Mutational analysis of a minibinder against a DUF1902 protein

The target was a DUF1902 domain-containing protein from Methylobacterium.

Target sequence: MLKFQLRILHRRTTNGGMDTHSEWLTVRTTTEAVAQAEERISQVLAGQAGIGMLSDERDTLIWSVRHDLPKPTDLG

Starting binder sequence: SNSSSEQAVIYMVRLKREVPLPSLRRALSGFPVEVFDVDLDGEPWLLVVAERPLSESEKREIRRKVDRFLEENQ

Predicted starting complex, target first:
């Protein structure tokens, strides 16, 4: 099993601050880590804009995503 | 080299001390990036996040500018 750290940064709508969330993922493959990370990012952000980051045990960033900001246009 | 050109975070480093973000933002003003000084697990980090997919040339130039900035400020 492989271990990855998922970090999620998101903007709070009520006070303009930035919240961070961190959890570990234990999976068989990097592909599974990305899939779980995408699901968790959607759950944590709950429609808010944010940034997801996935790092290995040595803090090497292996994958990241910008969850779309709530812009006037929904088209990326 | 990962061919996933959709990587959003193009630079991520733990900081040893605070850095003048306005200066870095000015140095990067020609690129479609956002710069964050964020606390991750109690440690200060610098992140540079792409606003759109970037070419390898753009990423290389941005990383070089950030490297130089950090050398001057840490």
């Amino acid at each position: 099993m492989l271990k990855f750290q998922l970090r999620i940064l998101h903007r709070r709508t009520t006070n303009g601050g930035m919240d961070t969330h961190s959890e570990w993922l234990t999976v068989r493959t990097t592909t599974e880590a990305v899939a779980q990370a995408e699901e968790r990012i959607s759950q944590v952000l709950a429609g808010q804009a944010g940034i997801g980051m996935l790092s290995d045990e040595r803090d090497t960033l292996i994958w990241s995503v910008r969850h779309d900001l709530p812009k006037p246009t929904d088209l990326g | 080299s990962n061919s996933s050109s959709e990587q959003a975070v193009i630079y991520m480093v733990r900081l040893k001390r605070e850095v003048p973000l306005p200066s870095l933002r000015r140095a990067l003003s020609g690129f479609p990036v956002e710069v964050f000084d964020v606390d991750l697990d109690g440690e200060p980090w610098l992140l540079v996040v792409a606003e759109r997919p970037l070419s390898e040339s753009e990423k290389r130039e941005i990383r070089r500018k950030v490297d130089r900035f950090l050398e001057e400020n840490q």

All structures and binding outcomes described here were computed predictions, not measurements.

(1) The binder received phenylalanine in place of Leu40, a strand residue lying against target Arg7, Leu9 and Met53. With this mutation, predicted binding improved, and the variant became the parent, the design on which further mutations were made. The ring contacted target Arg7, Ile8, Thr20 and Met53, probably covering this sheet surface more fully, although neighbouring contacts also shifted.

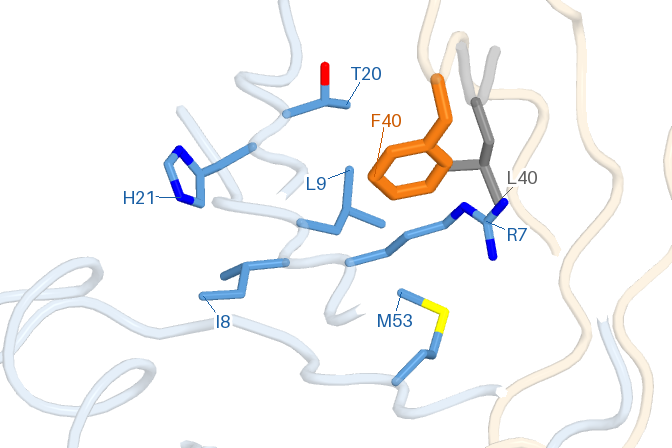
Phenylalanine (orange) in place of Leu40 (gray), with target Arg7, Leu9, Thr20 and Met53 (blue). Dashes in these pictures mark polar contacts in a single prediction; some don't hold up in repeat predictions, and the text doesn't count them.

(2) Glycine was put in place of Leu47, a strand residue resting on target Met53. The mutation greatly weakened the modelled interaction. Gly47 made no lasting target contact, and binder Asp39 lost its backbone hydrogen bond to target Thr20, suggesting that leucine supported the surrounding interface.

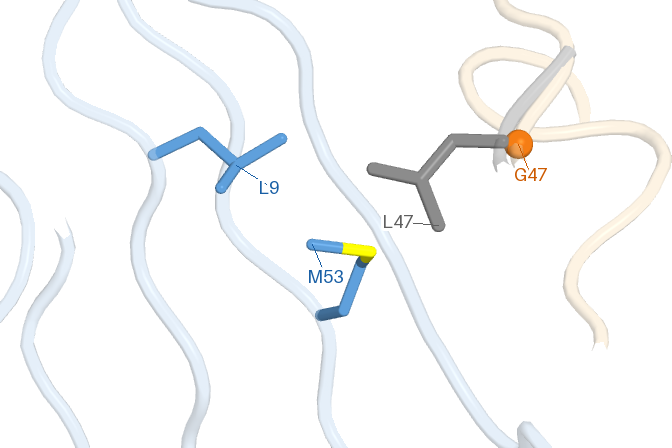
Glycine in place of Leu47, with target Leu9 and Met53.

(3) This variant combined lysine in place of Glu6, leucine in place of Glu34, histidine in place of Phe40 and glycine in place of Ala50. Glu34 had formed a salt bridge with target Arg66 and Phe40 had covered the patch around target Met53, while Glu6 and Ala50 only grazed the target. Computed binding was far weaker than in the parent. No reliable complex emerged; losing the salt bridge and nonpolar ring may have mattered, but the effects were inseparable.

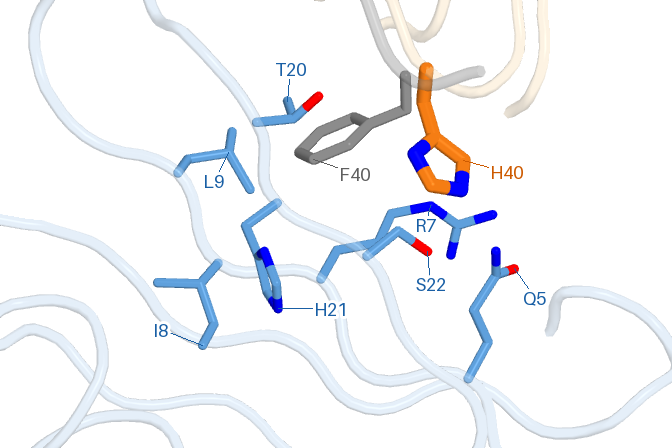
Histidine in place of Phe40, with target Arg7, Ile8, Leu9 and Thr20.

(4) Asparagine was introduced in place of Ala8, a loop residue that touched target Val65 and Arg66 and hydrogen-bonded through its backbone to Ser64. With asparagine, predicted binding weakened. Asn8 kept those contacts and added a hydrogen bond to the target Arg66 backbone, so the contacts did not explain the loss.

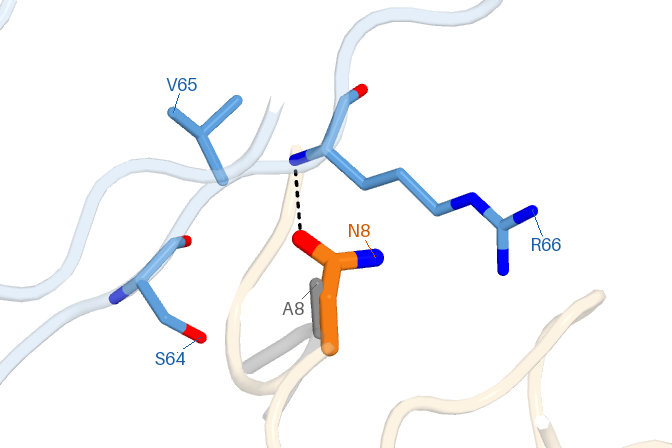
Asparagine in place of Ala8, with target Ser64, Val65 and Arg66.

(5) Proline was tried in place of Ala8, the same backbone partner of target Ser64. It sharply weakened the modelled interaction, and the binder could not be placed with confidence. Proline lacks an amide hydrogen and restricts the backbone, which may have disrupted pairing with the target strand.

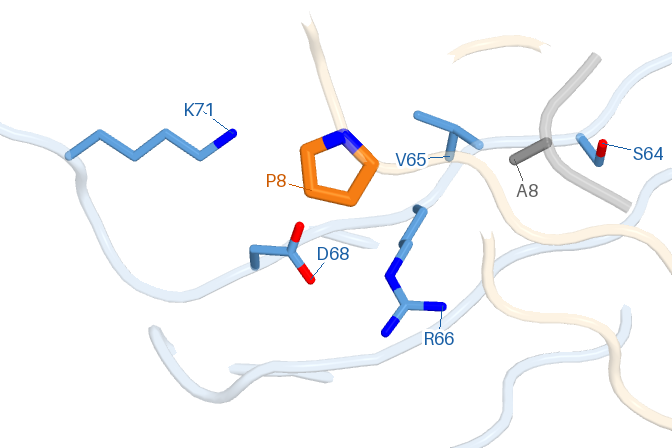
Proline in place of Ala8, overlaid on the parent's pose, with target Ser64, Val65 and Arg66.

(6) The binder received aspartate in place of Ala50, a strand residue in marginal contact with target Arg66. In this variant, predicted binding was about as strong as in the parent, which was retained. Asp50 formed a salt bridge and a backbone hydrogen bond with target Arg66, gains perhaps offset by the cost of desolvating the charge.

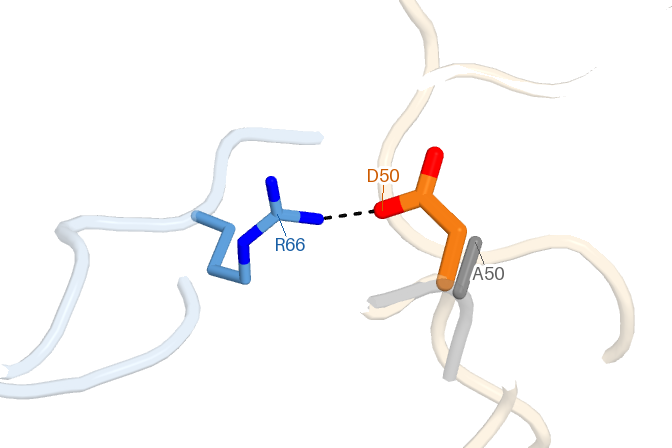
Aspartate in place of Ala50, with target Arg66.

(7) Isoleucine was put in place of Phe40, whose ring met target Arg7, Ile8, Thr20 and Met53. With isoleucine, computed binding weakened. Ile40 reached only target Arg7, and binder Asp39 lost its bond to target Thr20; the smaller, β-branched side chain apparently could not span the patch.

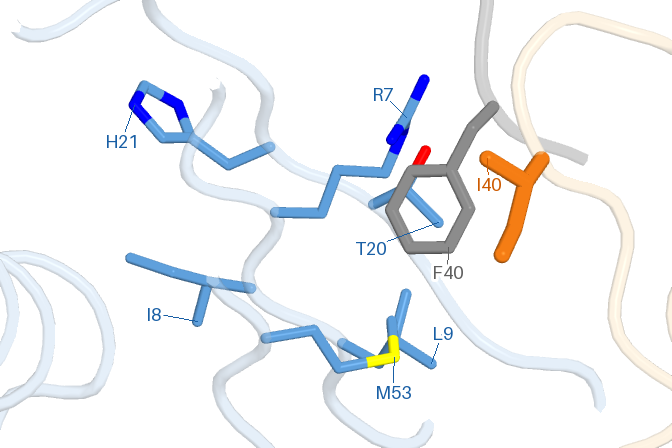
Isoleucine in place of Phe40, with target Arg7, Ile8, Thr20 and Met53.

(8) Tryptophan was introduced in place of Met12, a strand residue touching target Arg7 and Met53. The mutation greatly weakened the predicted interaction. No dependable binding mode was found, possibly because the rigid indole could not fit where flexible methionine had.

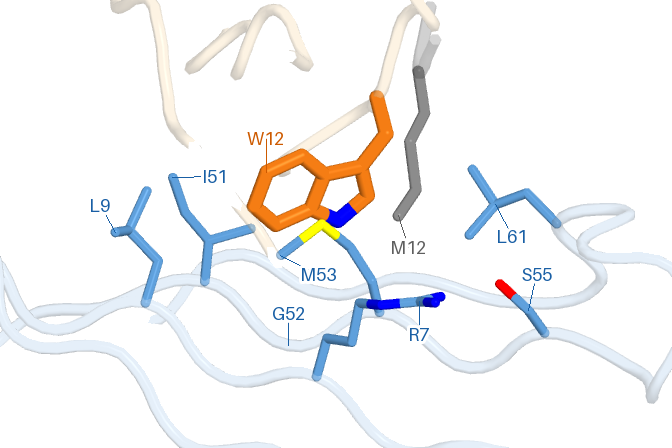
Tryptophan in place of Met12, overlaid on the parent's pose, with target Arg7, Met53 and Leu61.

(9) This variant had asparagine in place of Gln7, a loop residue that brushed target Leu61, Trp63 and Ser64. Its modelled binding was stronger than the parent's, and it became the new parent. Asn7 hydrogen-bonded to the target Ser64 backbone through both main chain and side chain. Binder Ser3 and Ser5 also paired with the backbones of target Asp68 and Arg66, respectively, and this strand pairing probably outweighed packing lost by binder Ala8.

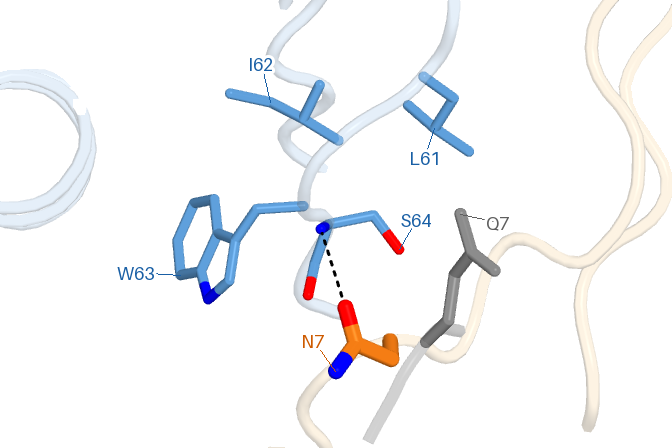
Asparagine in place of Gln7, with target Leu61, Trp63 and Ser64.

(10) Tryptophan was tried in place of Val9, a loop residue nestled against target Met53, Leu61 and Ser64. With tryptophan, predicted binding fell steeply. The binder's position became uncertain, suggesting that this largely hydrophobic site had little spare room.

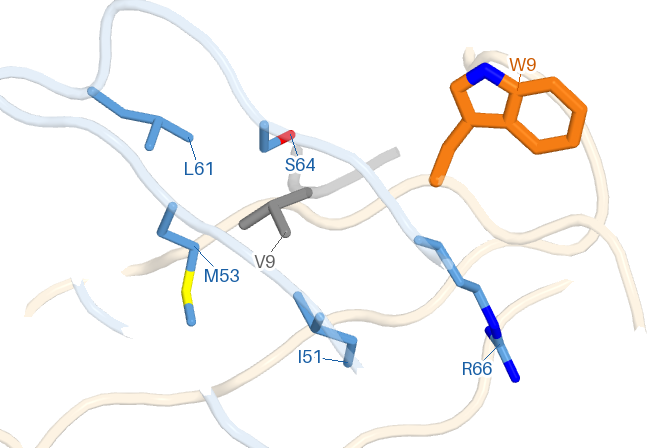
Tryptophan in place of Val9, overlaid on the parent's pose, with target Met53, Leu61 and Ser64.

(11) Glycine was put in place of Asn7, which hydrogen-bonded to target Ser64. The mutation left the computed interaction essentially unchanged, and Asn7 was kept. Gly7 preserved the bond between backbones, implying that the main chain mattered more here than the side-chain amide.

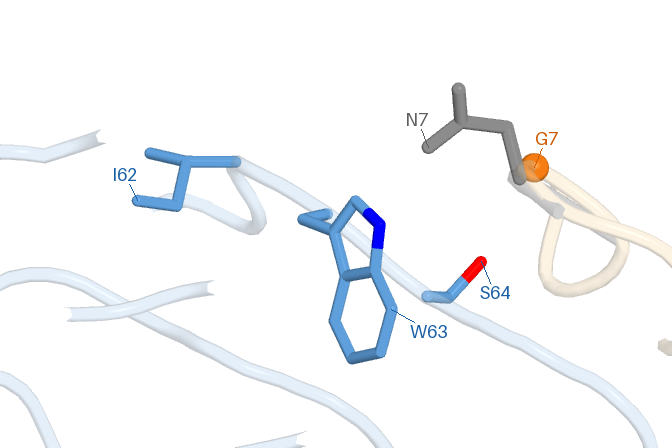
Glycine in place of Asn7, with target Ile62, Trp63 and Ser64.

(12) The binder received aspartate in place of Ser4, glutamate in place of Asn7, phenylalanine in place of Val9 and leucine in place of Phe40. Ser4 had touched target His67, Asn7 had paired with target Ser64, and Val9 and Phe40 had both met target Met53. In this variant, predicted binding was far weaker than in the parent. No trustworthy complex resulted; crowding at position 9 and reduced coverage at position 40 were plausible causes, though neither was isolated here.

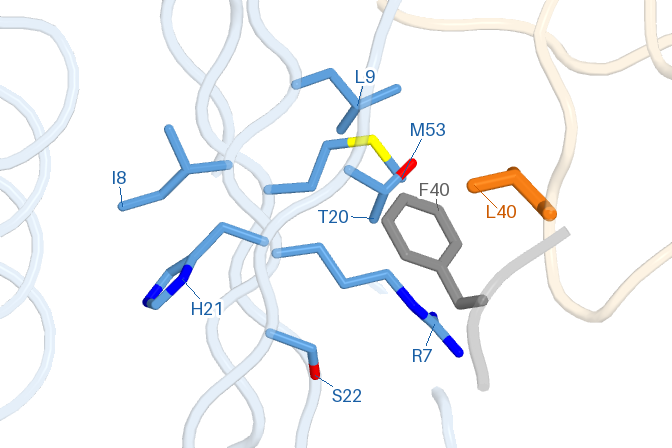
Leucine in place of Phe40, with target Arg7, Thr20, His21 and Met53.

(13) Isoleucine in place of Phe40 was tested again in the Asn7 parent, where the ring also reached target His21. With this mutation, modelled binding weakened greatly. Ile40 again touched only target Arg7, and hydrogen bonds to target Thr20 and Ser22 disappeared. A regained salt bridge from binder Asp41 to target Arg7 evidently did not compensate.

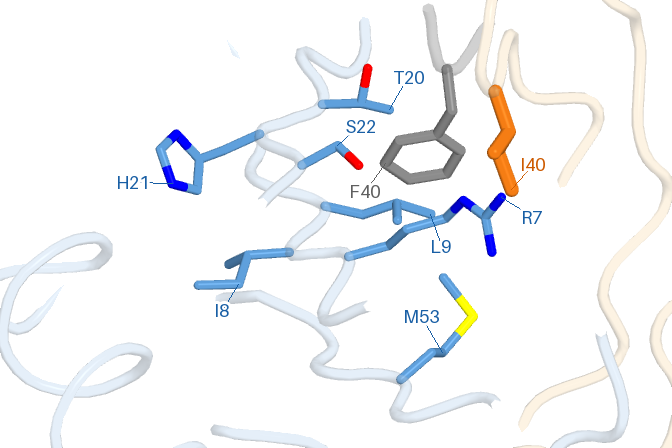
Isoleucine in place of Phe40, with target Arg7, Thr20, His21, Ser22 and Met53.

(14) This variant combined aspartate in place of Glu6, arginine in place of Asn7, alanine in place of Val9 and aspartate in place of Trp45. Glu6 had sat near the like-charged target Glu38, Asn7 and Val9 had bonded to target Ser64, and Trp45 had lain against target Arg7 and Asp59. Together the mutations weakened the predicted interaction. The binder docked differently, with none of the new residues in stable target contact, perhaps because its loop was no longer anchored.

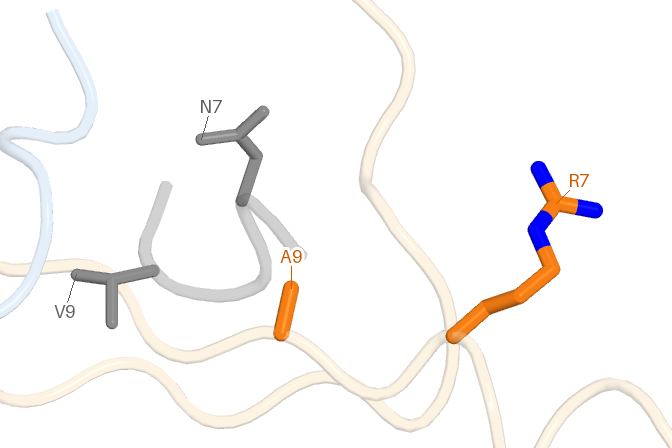
Arginine in place of Asn7 and alanine in place of Val9, with the parent overlaid on the new pose and no target residue near enough to draw.

(15) Histidine was introduced in place of Val49, a strand residue contacting target Ile51. In this variant, computed binding was far weaker than in the parent. His49 still touched target Ile51 and hydrogen-bonded to Arg66, but binder Ala50 lost its backbone bond to that arginine. A larger, polar ring probably suited this nonpolar spot poorly.

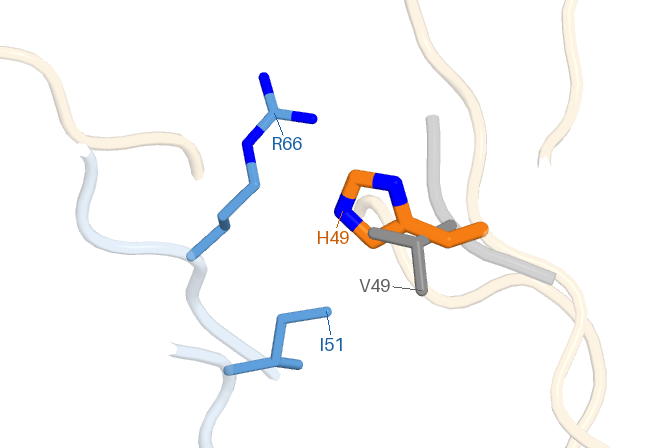
Histidine in place of Val49, with target Ile51 and Arg66.

(16) The binder received valine in place of Ser5, glutamine in place of Met12, aspartate in place of Glu34 and arginine in place of Trp45. Ser5 and Glu34 had engaged target Arg66, Met12 had touched target Met53 and Leu61, and Trp45 had rested on target Arg7 and Asp59. With these mutations, predicted binding improved, and all were carried forward. Val5 kept the backbone pairing and Asp34 the salt bridge, while Gln12 made only slight contact. Arg45 formed a salt bridge with target Asp59 despite the nearby positive charge of target Arg7, and binder Glu6 gained a hydrogen bond to target Trp63. These new bonds may have helped, but no single mutation could be credited.

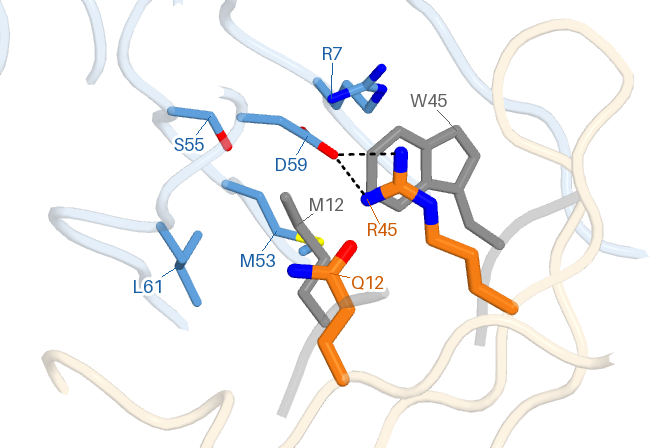
Glutamine in place of Met12 and arginine in place of Trp45, with target Arg7, Met53, Asp59 and Leu61.

(17) Alanine was put in place of Leu47, which still lay against target Met53. The mutation weakened the modelled interaction. Like glycine, alanine made no persistent target contact and was presumably too short to reach the methionine.

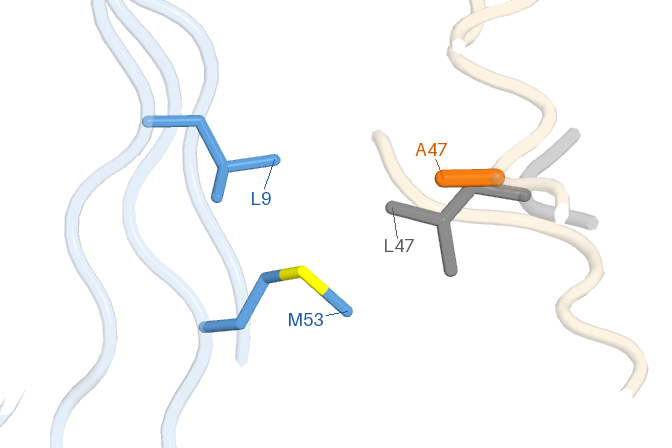
Alanine in place of Leu47, with target Leu9 and Met53.

Variant 16 was the best design overall and was predicted to bind far better than the starting binder. Its mutated residues were Val5, Asn7, Gln12, Asp34, Phe40 and Arg45.

Final binder sequence: SNSSVENAVIYQVRLKREVPLPSLRRALSGFPVDVFDVDFDGEPRLLVVAERPLSESEKREIRRKVDRFLEENQ

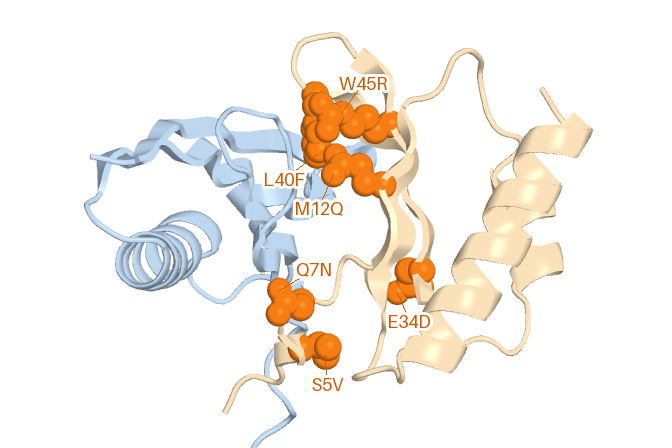
The final complex, with the target in pale blue, the binder in pale orange and side chains that differ from the start as orange spheres.

The predictions favored a binder whose N-terminal backbone, at positions 3, 5 and 7, paired with the target segment from Ser64 to Asp68, with asparagine or glycine at position 7 and alanine at position 8. Over the target surface around Ile51 and Met53, they favored closely fitted nonpolar side chains: Val9, Phe40, Leu47 and Val49. The preferred design also set an acidic residue at position 34 against target Arg66 and arginine at position 45 against target Asp59, although neither pairing was tested alone. The changes to avoid, by these predictions, were tryptophan at binder position 9 or 12, proline or asparagine at 8, isoleucine at 40, truncation at 47 and histidine at 49. Extra polar bonds to target Arg66 did not by themselves improve predicted binding.